# Designing a minibinder for a trigger factor C-terminal domain

The target is a bacterial trigger factor C-terminal domain-containing protein.

Target sequence: MLQQVTVKTDDRKTLKPLLKSAIENEMKMVRLGLEHTRARLEDFEKKYQLSSEEFEHRLQSSESAETVDFSEWRMEIGMLKLLERQYKALEDAELD

Starting binder: SNAMAARSRLLSLLFNAFRRAVRARERAREDGDDEGEERAKEAAREALEAFDILQDIIEEELQ

Folding the sequences together gives this model.
């Protein structure tokens, strides 16, 4: 469902290009974070011969104490999910 | 403003704090510093817990 955010200003002609530039700059930063996080996840997946999706599934059914690697892997997955949502929101934003 | 971007950056800071605490724990273990190792373990636990709490808050807000 498409949602709207309103920004009040007395100078739309000046503000709109600045907002567009800010969105583009933030997309660049988020993309760099995505690249880093995805690379780390690939390293974990190779190391343990397990997809991150399957790793998450196993964590839901496990009560074992978490290793440092598994804590980091889980944190990277959390970062990925957030960065992907941020990138999509920025990518989908329309400025009128 | 950009509150979601700020939360993303805070998650990253907490993750980095966890990694630093783990490295400090390893150094203390190598040095035989038992009290330093325990302090570092606690710092790692606290960073991870804070990360998890913030992540849960963010996920709830995005629902």
């Amino acid at each position: 469902m498409l949602q709207q955010v309103t920004v009040k200003t007395d100078d739309r002609k000046t503000l709109k290009p600045l907002l567009k530039s800010a969105i583009e700059n933030e997309m660049k930063m988020v993309r760099l974070g995505l690249e880093h996080t995805r690379a780390r996840l690939e390293d974990f997946e190779k190391k343990y011969q397990l997809s991150s999706e399957e790793f998450e599934h196993r964590l839901q059914s496990s009560e074992s104490a978490e290793t440092v690697d598994f804590s980091e892997w889980r944190m990277e997955i959390g970062m990925l999910k957030l960065l992907e949502r941020q990138y999509k929101a920025l990518e989908d934003a329309e400025l009128d | 403003s950009n509150a979601m971007a700020a939360r993303s950056r805070l998650l990253s800071l907490l993750f980095n704090a966890f990694r630093r605490a783990v490295r400090a724990r390893e150094r203390a273990r190598e040095d035989g510093d038992d009290e330093g190792e325990e302090r570092a373990k606690e710092a790692a636990r606290e960073a991870l817990e804070a990360f998890d709490i913030l992540q849960d808050i963010i996920e709830e807000e995005l629902q």

Every structure and outcome here is inferred from computational prediction, and none is measured.

## Along the two binder helices

We begin with F18L/L62Q, taking the starting binder as the reference, our best design so far. On the first helix, F18 rests against the target's S71, E72 and M75. On the second, L62 leans on target R85 and makes a backbone hydrogen bond to it. The variant's predicted affinity is far lower than the reference's, and no reliable pose emerges. Losing an aromatic ring and a hydrophobic side chain could each matter, and we keep neither replacement.

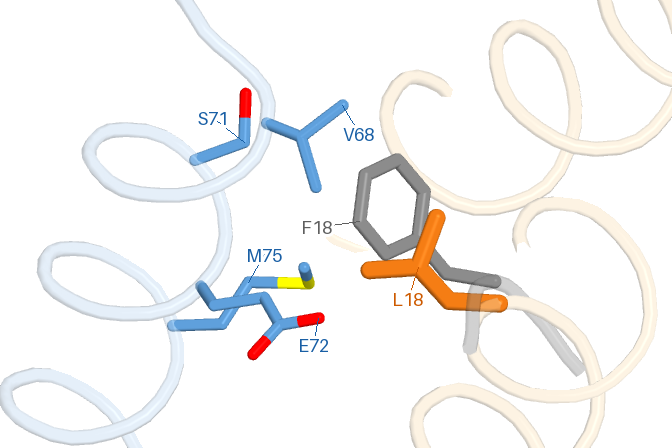
F18L near target V68, S71, E72 and M75, with the variant laid onto the earlier pose, the old side chain gray, the new one orange and target residues blue. Only one of the repeated predictions is pictured each time, with dashes for its possible hydrogen bonds; some don't hold up in repeat predictions, and the text doesn't count them.

Next comes R9E/L11I/L48F/E59Q. R9 forms a salt bridge with target E26, L11 touches target M79, L48 meets target S71 and M75, and E59 has no lasting partner. With these replacements, the modelled complex seems far more loosely bound, again without a trustworthy pose. The charge reversal may repel E26, or phenylalanine may crowd M75, but we cannot separate the causes. The reference stays.

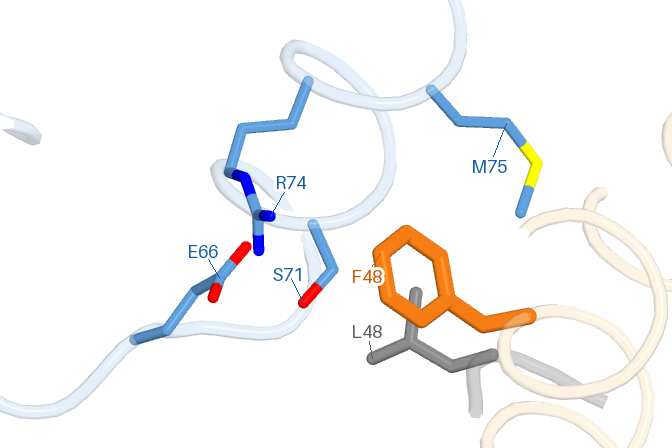
L48F beside target E66, S71, R74 and M75.

Now take S8I/F15L. S8 lies against target L82, while F15 covers target E72, M75 and E76. Carrying this pair, the binder is predicted to be stronger, and it becomes the reference. I8 meets target Q86, and L15 keeps M75 and E76. Nearby, binder R19 gains a salt bridge to E72 and a contact with target R40. Perhaps the smaller leucine frees E72 for that bridge, though isoleucine's added nonpolar surface may also contribute.

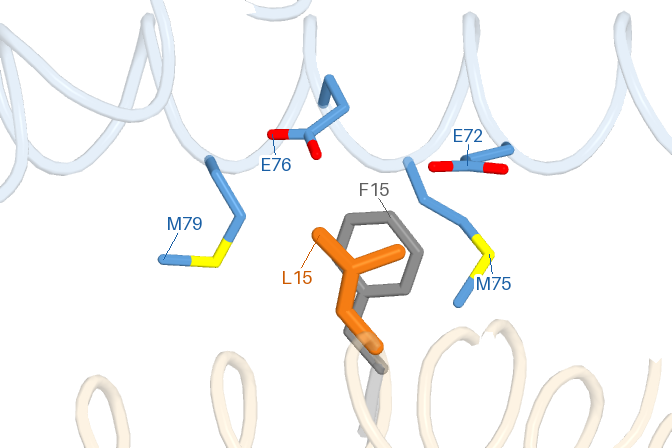
F15L with target E72, M75, E76 and M79.

## Around target M75 and M79

The next step is S12G/L48V/Q55Y. S12 only grazes target M79, L48 contacts target S71 and M75, and Q55 brushes target G78. The variant gains predicted affinity, so all three replacements go forward. G12 remains marginal, V48 keeps M75, and Y55 settles against target G78 and L82. Binder R19 adds a salt bridge to target E76 while leaving R40. Glycine leaves room on a helix for a partner's ring, so Y55 over G78 is an appealing explanation, although it is not tested alone.

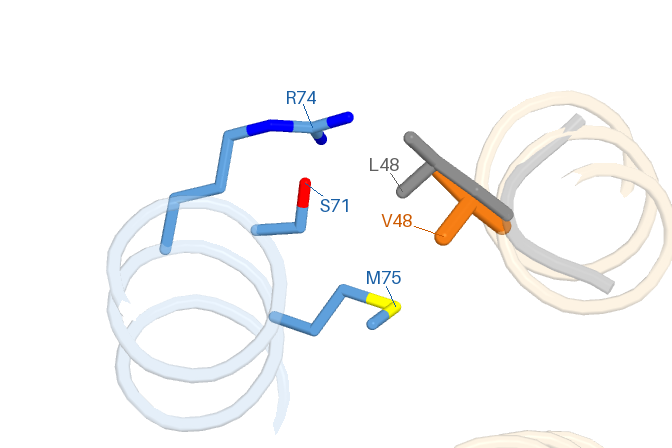
L48V alongside target S71, R74 and M75.

We move to A5P/R25M/A47F/F51W. A5 skims target E26 and Q86, R25 just reaches target V68, A47 has no steady partner, and F51 sits on target M75 and M79. The change helps predicted binding and gives us a new reference. M25 now rests on V68, and W51 holds both methionines. P5 only brushes Q86, F47 makes no lasting contact, and binder I8 loses a contact with target L82. A broader ring on the flexible methionines and a nonpolar partner for V68 could share the credit.

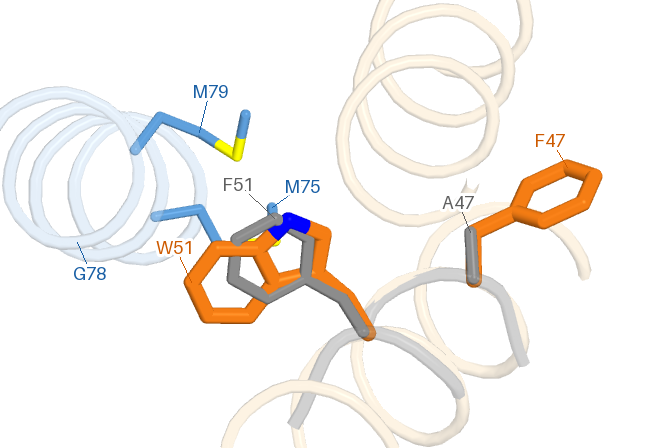
F51W and A47F with target M75, G78 and M79.

## Target V68 and the periphery

Consider V22E/M25F, where both old residues lie against target V68. Compared with the reference, the prediction is weaker binding, so we set the pair aside. E22 still reaches V68 but brings a negative charge close to target D69 and E72, while F25 has no stable contact. Repulsion and lost packing are both plausible costs.

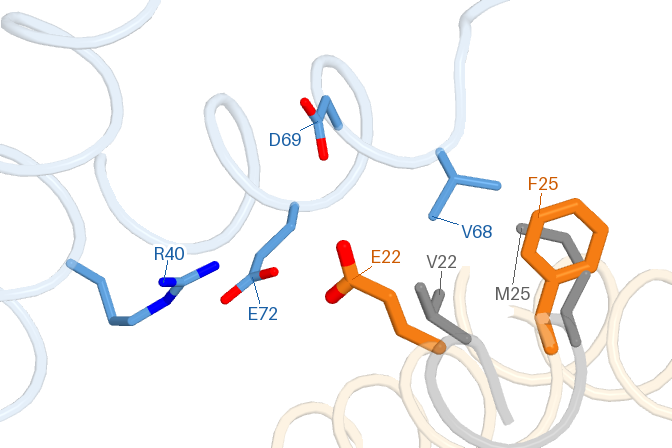
V22E and M25F with target R40, V68, D69 and E72.

In N2L/A24R/A40H, none of the old residues, in a loop and the two helices, holds onto the target. Seemingly, the modelled affinity is about the same as the reference's. The new side chains find no partners either, which probably explains why. Binder I8 regains target L82 to no clear benefit, and the reference stands.

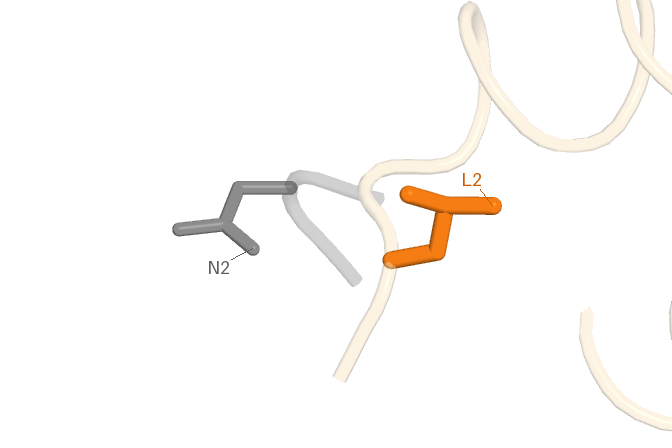
N2L, with the old binder laid onto the new pose and no target residue near enough to draw.

N16D/R20E/D56G also replaces three residues without regular target contacts. With it, the predicted complex seems about as tightly bound, and we do not adopt it. The new residues stay clear of the target, so the extra negative charge on the first helix apparently matters little. Binder I8 picks up target L82, and binder L62 loses its backbone hydrogen bond to target R85.

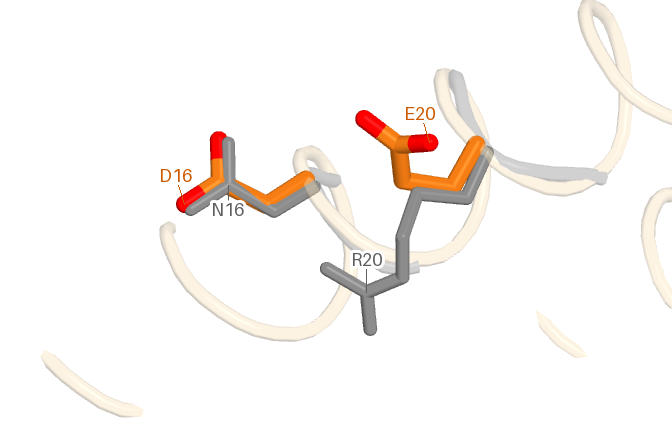
N16D and R20E, with no target residue close enough to show.

Then we have E30R/A40H/E59Q. E30 and A40 have no consistent partners, and E59 grazes target L82. Carrying these replacements, the binder is expected to be much like the reference, which we retain. R30 and H40 make no steady contacts and Q59 still only grazes L82. The L62 hydrogen bond disappears again, suggesting that it contributes little.

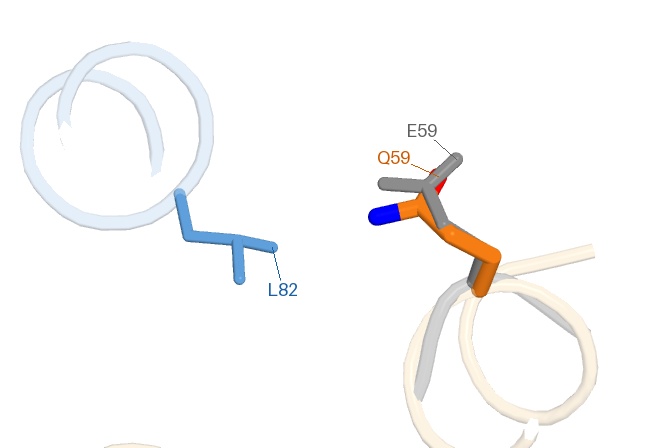
E59Q next to target L82.

## From target H36 to R85

We turn to I8V/F18L/R19F. I8 touches target Q86, and F18 spans target V68, S71, E72 and M75. R19 lies against target H36 and hydrogen-bonds to it, and it bridges to target E72 and E76 despite the like charge of nearby R40. The variant loses a great deal of predicted affinity and is dropped. It has no dependable pose to inspect, but phenylalanine cannot supply arginine's salt bridges. Both variants with F18L have now lost their pose, each with other replacements present.

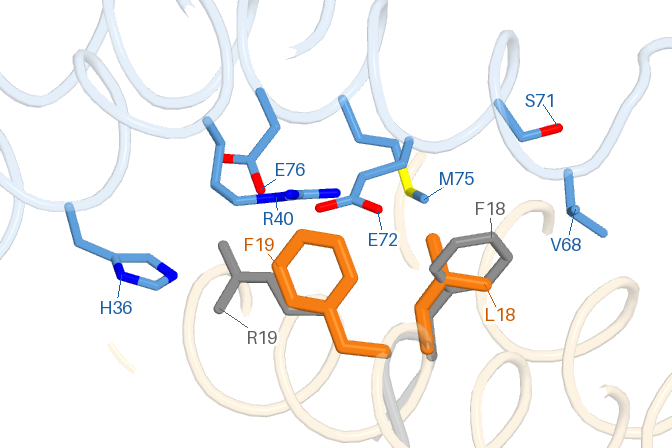
R19F and F18L, with the variant laid onto the earlier pose, among target H36, R40, V68, S71, E72, M75 and E76.

A40H/E60R changes two second-helix residues that lack steady target contacts. The change is roughly neutral for predicted binding, so the reference holds. Neither new residue engages the target, and once more the L62 hydrogen bond goes without evident cost.

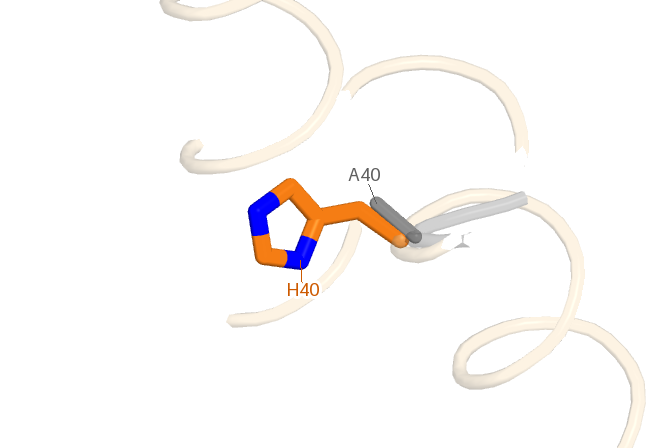
A40H, with no target residue within drawing range.

Now L15Y/V48T. L15 contacts target M75 and E76, and V48 also touches M75. Against the reference, this pair is computed to bind more weakly, and we leave it behind. Y15 hydrogen-bonds to target E72 and E76 and packs against both, as well as M75 and M79. T48 keeps M75, and binder Y55 gains a hydrogen bond to the target's G78 backbone. However, three binder contacts vanish: I8 with Q86, L11 with M79, and R19's hydrogen bond with H36. The larger ring may displace its neighbours, and threonine's hydroxyl may suit methionine poorly. Extra hydrogen bonds need not improve a design.

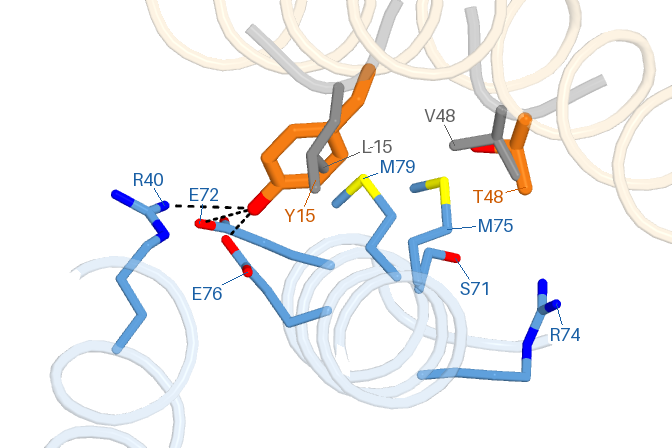
L15Y and V48T with target R40, S71, E72, R74, M75, E76 and M79.

Next is I8V/F18H/R19Q/Y55D. I8 meets target Q86, F18 covers the target patch from V68 to M75, R19 links target H36, E72 and E76, and Y55 lies over target G78 and L82. Predicted affinity appears lower than the reference's, so nothing carries forward. V8 keeps Q86, but H18 retains only E72 and M75. Q19 offers the glutamates hydrogen bonds in place of salt bridges, and D55 scarcely reaches L82. Binder V48 adds target S71 and W51 adds G78, while L62 loses its hydrogen bond. Reduced aromatic coverage and lost charge pairing probably outweigh those gains.

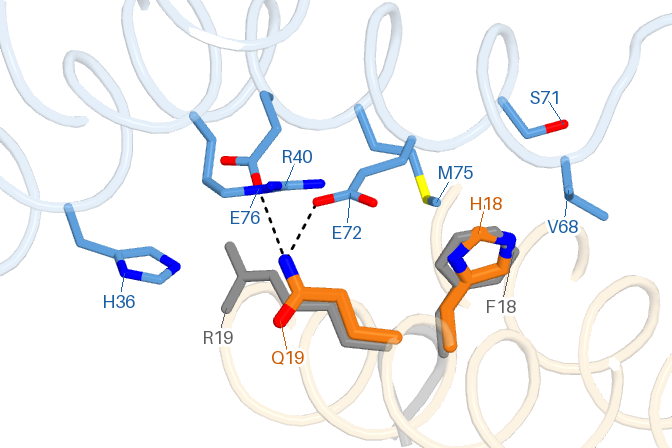
R19Q and F18H with target H36, R40, V68, S71, E72, M75 and E76.

R19N/W51V/L62D alters three separate sites: R19 at target H36, E72 and E76, W51 on the two target methionines, and L62 at target R85. With it, the modelled complex seems far more loosely bound, and we discard it. No convincing pose remains. The shorter asparagine and valine probably cannot reach as their predecessors do, and an aspartate that might pair with R85 does not rescue the design.

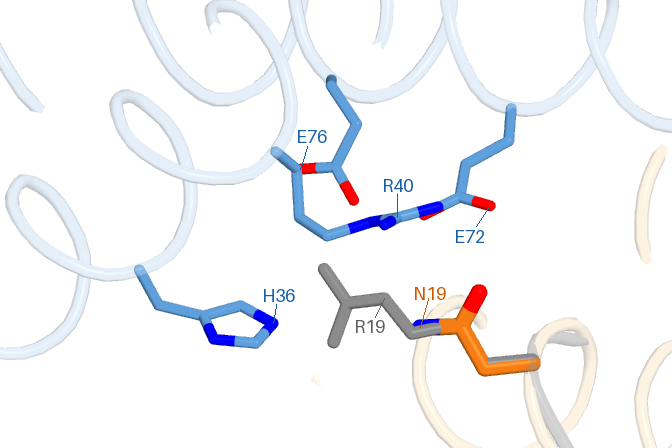
R19N, with the variant laid onto the earlier pose, near target H36, R40, E72 and E76.

Now consider I8L/F18K/R19N/L62M. I8 and L62 touch target Q86 and R85 respectively, F18 covers the patch from V68 to M75, and R19 engages H36 and the glutamates. Carrying this set, the binder is predicted to be weaker than the reference, which remains. L8 and M62 keep the old contacts and both add target L82. But K18 makes only a hydrogen bond to the target's V68 backbone, and N19 hardly reaches E72. The losses at 18 and 19 seem the likeliest cause. Since N19 keeps a pose here, it probably does not explain the previous collapse alone.

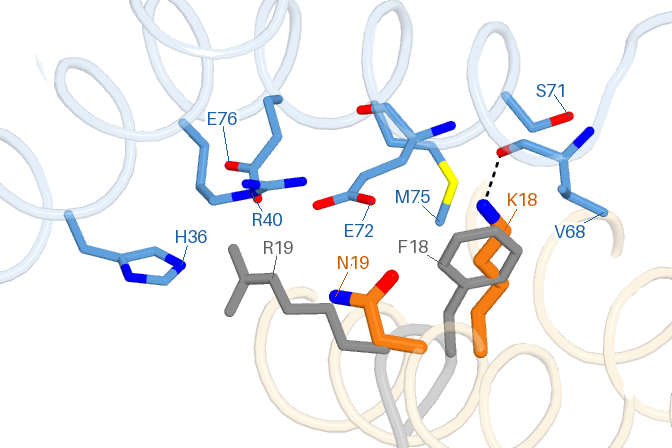
F18K and R19N with target H36, R40, V68, S71, E72, M75 and E76.

R20E/D34P replaces one residue in each helix, neither with a persistent target contact. The variant roughly keeps its predicted affinity and is not adopted. E20 and P34 likewise stay off the target, which fits the lack of effect.

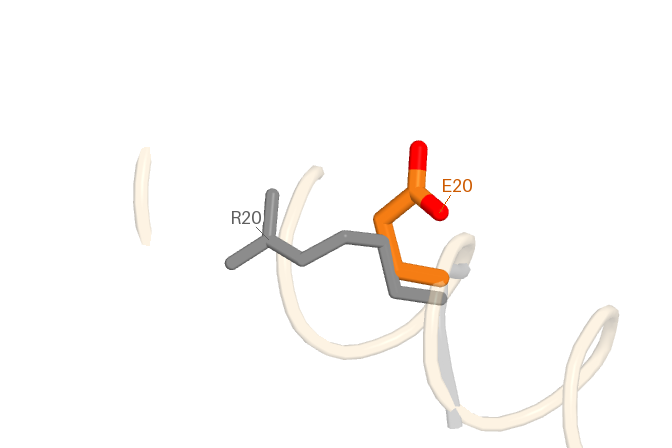
R20E, with no target residue near enough to appear.

## The whole interface

The best design combines S8I/F15L, S12G/L48V/Q55Y and A5P/R25M/A47F/F51W. It has a confidently modelled interface and is predicted to bind far better than the starting binder.

Final binder: SNAMPARIRLLGLLLNAFRRAVRAMERAREDGDDEGEERAKEAAREFVEAWDILYDIIEEELQ

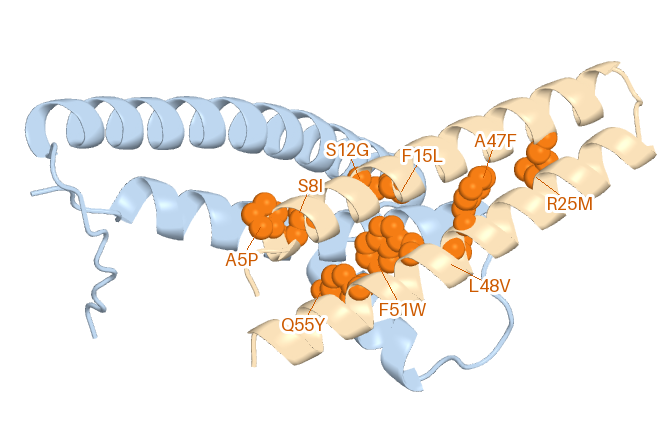
The final complex, with the target pale blue, the binder pale orange and side chains that differ from the start as orange spheres.

So what does this target want? The predictions favor nonpolar coverage of target M75 and M79 by binder L11, L15, F18, V48 and W51, with large rings at 18 and 51 and compact aliphatic side chains at 15 and 48. They favor V22 and M25 against target V68 at one end. Toward the other, they favor Y55 over target G78 and L82, with I8, I58 and L62 meeting Q86, L82 and R85 respectively. Among charged residues, the favored design has R19 reaching target H36, E72 and E76, and D52 paired with target R74.

The predictions argue against acid at binder position 22, tyrosine at 15, phenylalanine or threonine at 48, smaller or polar residues at 18, 51 and 55, and giving up arginine at 19. These replacements all come in combinations, so each preference is an inference. Changes away from the interface make little predicted difference.